Side-chain changes in a nanobody modelled against a DUF2653 protein

The starting design is a 118-residue nanobody that lays its CDR2 across a largely helical face of a DUF2653 domain-containing protein from Paenibacillus, with CDR3 and part of the framework alongside. All structures and binding effects described here are computed predictions, not laboratory measurements.

Target sequence: MRIQFDEQDIIDSVCVAIAARVNRGQVEGSEPQHVNDISLFFEETKGFSARGRLHYQEYFLNQQELIDAVALYLSAYYSFNAGRLLINLSWDEVAKKFSGEITVER

Starting nanobody: QWQLVESGGGLVQAGGSLRLSCTASGFTSSDYNNGWYRQTAGNEREWVAFIFVHGLATNADSVKGRFTISRDNAKNTVYLQMNSLKPEDTAVYYCATADIIGHRSISWGQGTPVTVSS

Numbering runs sequentially along each chain, without an antibody scheme. In CDR2, F52, L56 and T58 gather around target L72, F50 covers target A82 and G83, and A57 makes a backbone hydrogen bond with target G25. In CDR3, H103 hydrogen-bonds to target D68 and the backbone of target L85. From the framework, W47 rests against target F80 and N81, while Y37 and D61 hydrogen-bond to target N81 and S79, respectively.

The first step changes F to Y at position 50 of the binder, which greatly increases its predicted affinity and gives a new running best. Both rings lie against target A82 and G83. The added hydroxyl may suit the polar backbone there, but no new contact accounts for the gain.

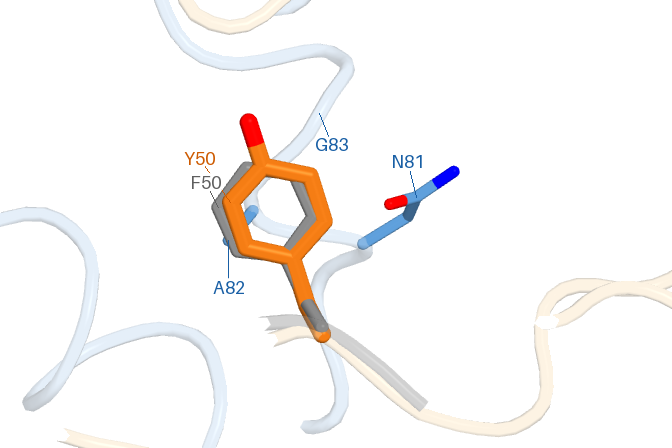
F to Y at position 50, with the old side chain in gray, the new one in orange, and target N81, A82 and G83 in blue. Here and below, any dashes link polar atoms that lie close in one sampled model; the text counts only contacts that most of the models share.

For this binder, T to A at position 58 is predicted to hinder binding severely. Threonine touches target L72 and hydrogen-bonds to target S75, whereas the alanine variant cannot be placed reliably. Losing the hydroxyl and methyl may be the cause, at least in this sequence context. T58 stays.

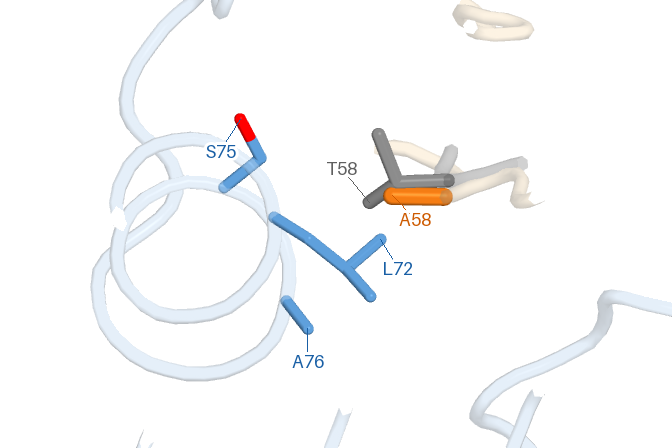
T to A at position 58, beside target L72, S75 and A76.

Under L to I at position 56, modelled binding is far worse. Leucine nestles among target A17, A20, R21, G25 and L72, and with isoleucine no convincing complex emerges. The two are alike in size and greasiness, so I suspect that branching next to the backbone fits this site poorly.

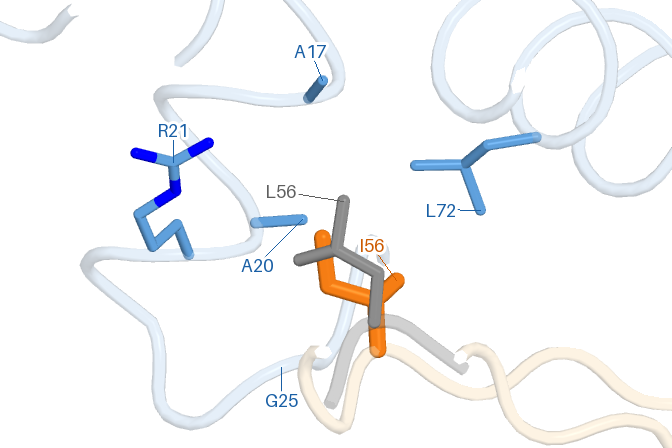
L to I at position 56, among target A17, A20, R21, G25 and L72.

With G to T at position 102, in CDR3, the modelled complex seems more tightly bound, and the change is kept. Glycine grazes target L85 and L86, and threonine grazes target G83 and L85. Nearby, binder R104 gains a hydrogen bond to the backbone of target R106, though it also nears the positive charge of target R84. Threonine may act by restricting the loop's shape, since its own contact is light.

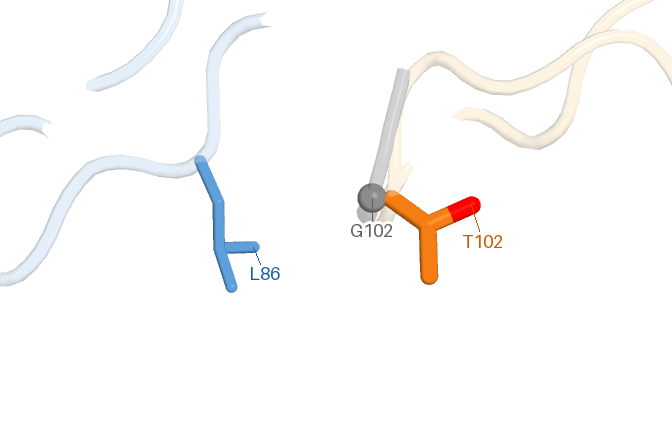
G to T at position 102, beside target L86.

The next step repeats T to A at position 58, now with T102 present, and versus the running best it is predicted to bind about equally well. Here T58 touches target L72 and S75 without the hydrogen bond, so there may be less to lose. Alanine sits against target S75 and A76, and framework contacts shift, with binder Y37 regaining its bond to target N81. T58 is retained, but its value evidently depends on context.

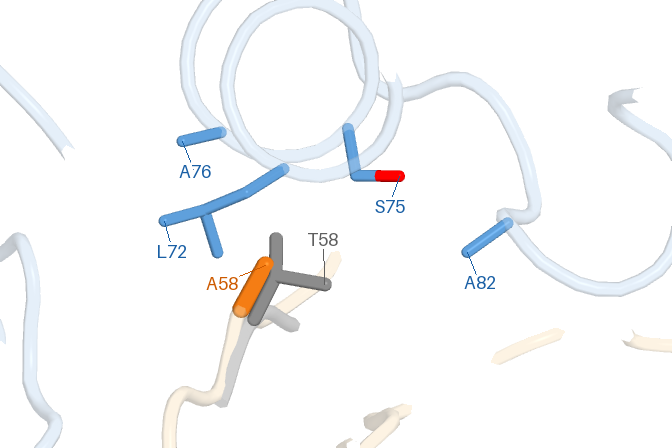
T to A at position 58, with target L72, S75, A76 and A82.

Within the binder, changing F to L at position 52 sharply decreases predicted affinity. The phenyl ring lies across target D68, A71 and L72, while the leucine variant has no dependable placement. Leucine probably cannot cover this stretch of helix as a broad, flat ring does.

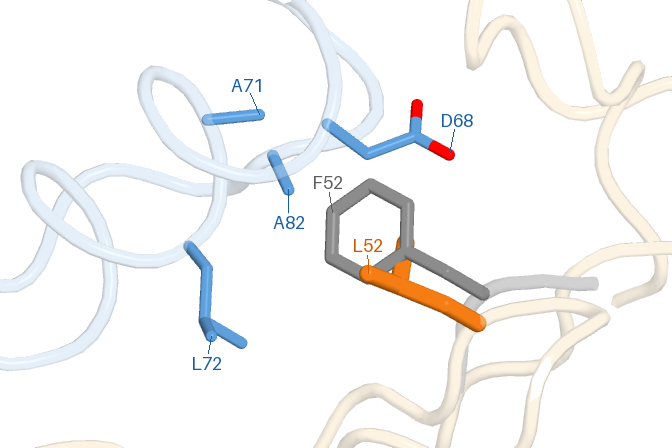
F to L at position 52, with target D68, A71, L72 and A82.

For this nanobody, R to N at position 104 is expected to hinder binding greatly. Arginine forms a salt bridge with target E105 and a hydrogen bond to the backbone of target R106, while lying near the like-charged target R84. Asparagine has only a hydrogen bond to target E105. Its shorter reach may matter, though this step cannot separate length from charge.

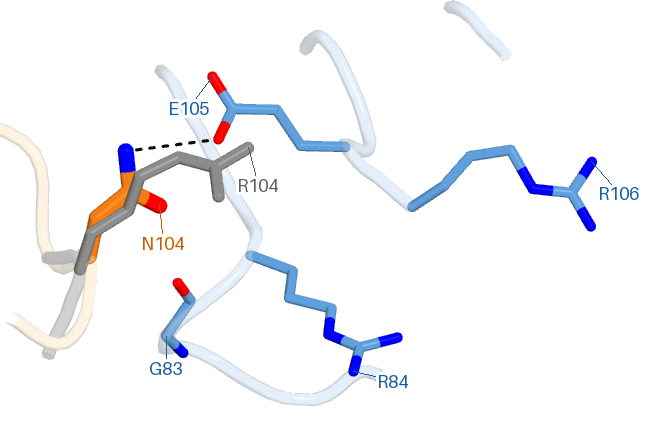
R to N at position 104, with target G83, R84, E105 and R106.

Under R to Q at position 104, computed binding is essentially unaffected, and arginine stays. Glutamine only brushes target G83 and E105, so the salt bridge appears dispensable, perhaps because repulsion from target R84 disappears with it. Lost charge alone therefore cannot explain the asparagine result, and length or backbone preference seems likelier.

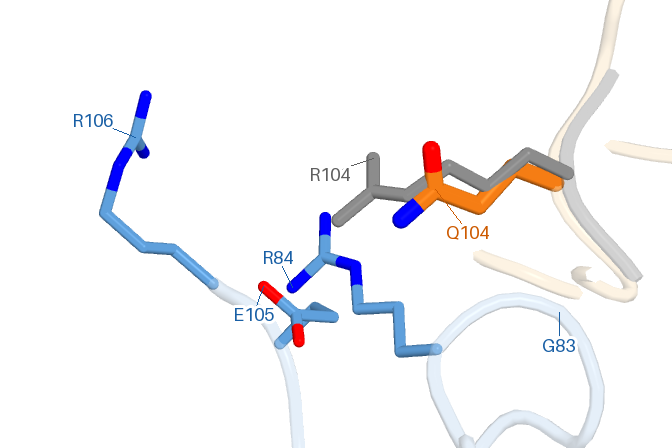
R to Q at position 104, with target G83, R84, E105 and R106.

With I to G at position 100, the predicted complex seems much more loosely bound. Either residue hydrogen-bonds to target Q64 through its own backbone, but with glycine, binder R104 loses its bond to target R106 and its closeness to target R84. My reading is that isoleucine helps hold CDR3 in shape and glycine leaves it too flexible.

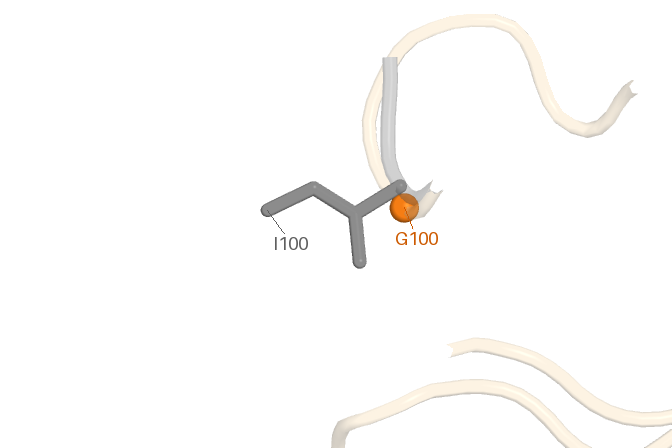
I to G at position 100, with no target residue near enough to be drawn.

Versus the running best, T to Y at position 102 is predicted to bind worse. Tyrosine leans properly against target L86, where threonine only skims target G83 and L85, yet binder R104 again loses its bond to target R106. The bulky ring may cost more in loop geometry than it earns in contact.

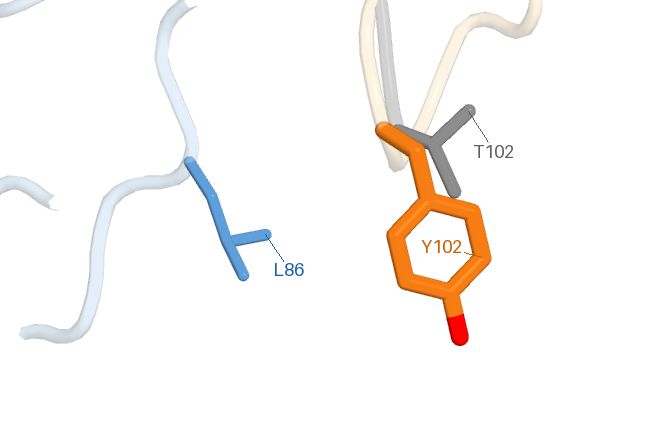
T to Y at position 102, beside target L86.

Within the binder, changing L to E at position 56 greatly decreases predicted affinity. Leucine fills the site formed by target A17, A20, R21, G25 and L72, whereas the glutamate variant finds no reliable fit. Even with target R21 close by, burying a carboxylate among mostly nonpolar neighbours is probably too costly.

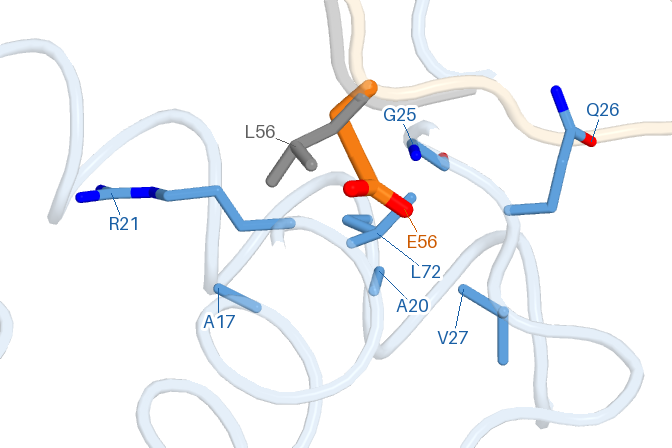
L to E at position 56, laid onto the earlier design's pose, with target A17, A20, R21, G25, Q26, V27 and L72.

For this binder, S to P at position 105 is predicted to help binding, and the variant becomes the running best. Serine has no consistent contact with the target, while proline lightly touches target G83, and binder R104 is no longer close to target R84. Proline may stiffen CDR3 in a shape that eases this repulsion.

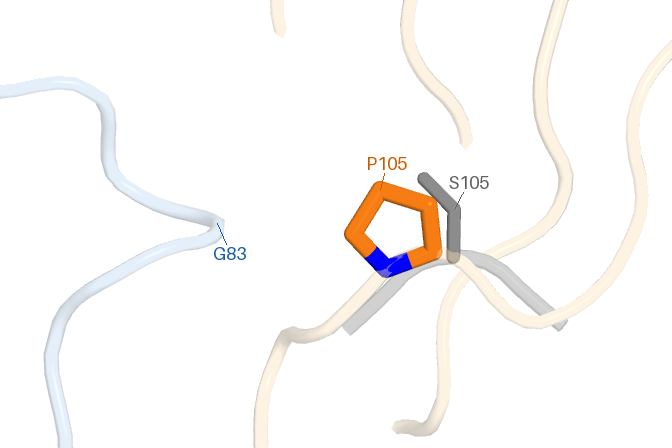
S to P at position 105, beside target G83.

Under F to H at position 52, modelled binding is far worse. Phenylalanine covers target D68, A71 and L72, but histidine yields no trustworthy arrangement of the two proteins. Taken with the leucine result, this suggests that the site needs a ring that is both large and nonpolar.

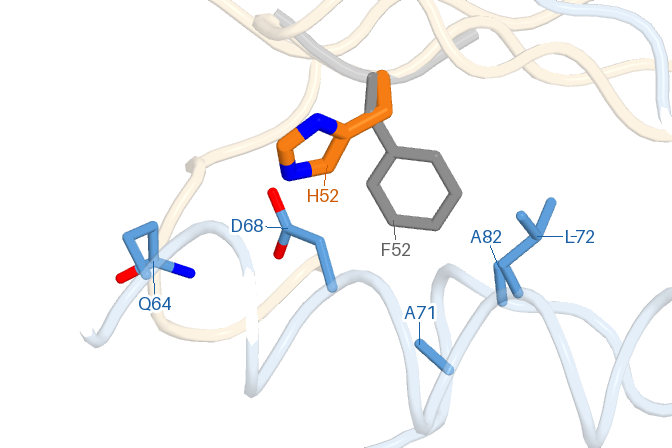
F to H at position 52, laid onto the earlier design's pose, with target Q64, D68, A71, L72 and A82.

With Y to L at position 50, the predicted complex seems much more loosely bound. Tyrosine spans target A82 and G83, whereas leucine reaches only the first of them, and added contact between binder D61 and target S79 does not compensate. These small target residues leave the backbone accessible, which probably suits a flat ring.

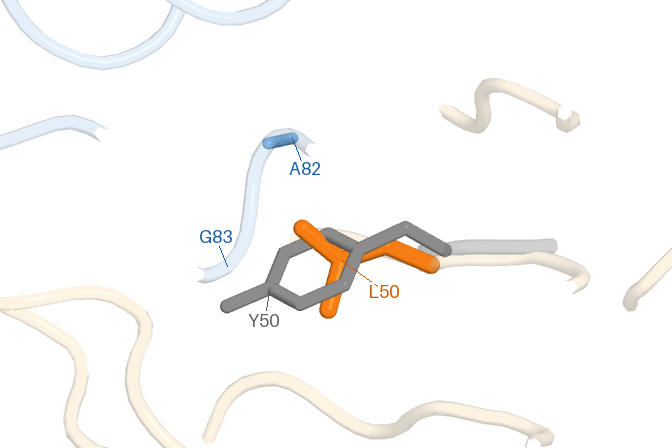
Y to L at position 50, beside target A82 and G83.

Versus the running best, I to Y at position 101 is expected to bind about equally well, and isoleucine stays. Both residues only skim target Q64 and L86, so the larger ring appears to find nothing extra to grip from this part of CDR3.

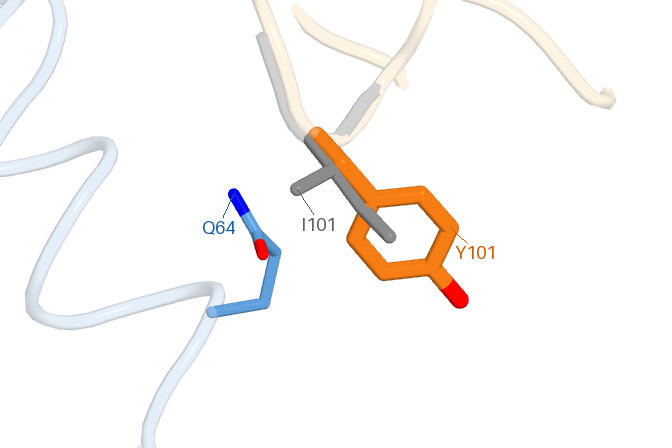
I to Y at position 101, beside target Q64.

Within the binder, changing I to L at position 101 does not appreciably alter predicted affinity. Leucine makes the same glancing contact with target Q64 and L86 as isoleucine, which is retained. The position probably lies at the rim of the interface, where shape matters little.

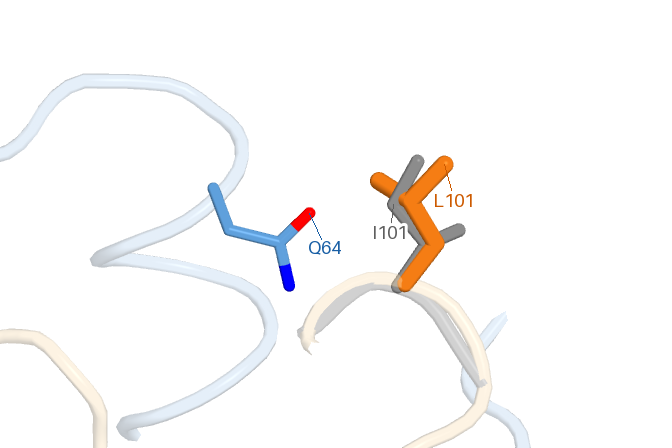
I to L at position 101, beside target Q64.

The best design overall carries F to Y at position 50, G to T at position 102 and S to P at position 105. It is predicted to bind far better than the start, and its interface is modelled with confidence.

Final nanobody: QWQLVESGGGLVQAGGSLRLSCTASGFTSSDYNNGWYRQTAGNEREWVAYIFVHGLATNADSVKGRFTISRDNAKNTVYLQMNSLKPEDTAVYYCATADIITHRPISWGQGTPVTVSS

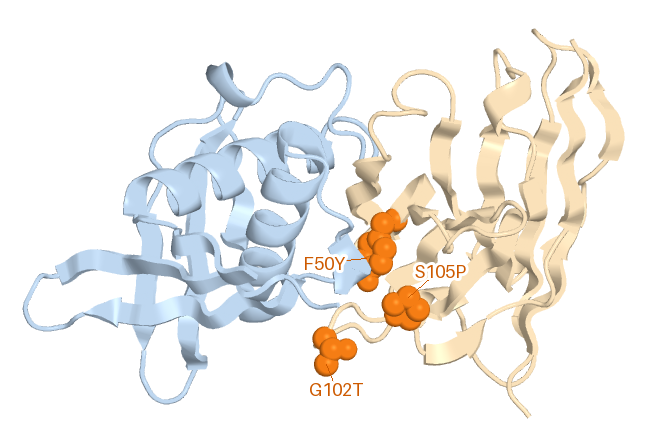
The whole final complex, with the target in pale blue, the binder in pale orange, and the side chains that differ from the start as orange spheres.

Against this target, the predictions favor a closely fitted CDR2: tyrosine at 50 over target A82 and G83, phenylalanine at 52 across target D68, A71 and L72, and leucine at 56 in the site beside target A17 and A20. Threonine at 58, next to target S75, is safer than alanine, which is tolerated in only one of two backgrounds. Binder W47, D61 and H103 also contact the target in the final model, though no step tests them.

In CDR3, the predictions favor residues likely to steady the loop, namely isoleucine at 100, threonine at 102 and proline at 105, along with a long polar side chain, arginine or glutamine, at 104. Position 101 accepts isoleucine, leucine or tyrosine. The choices they count against are leucine at 50, leucine or histidine at 52, isoleucine or glutamate at 56, glycine at 100, glycine or tyrosine at 102, and asparagine at 104.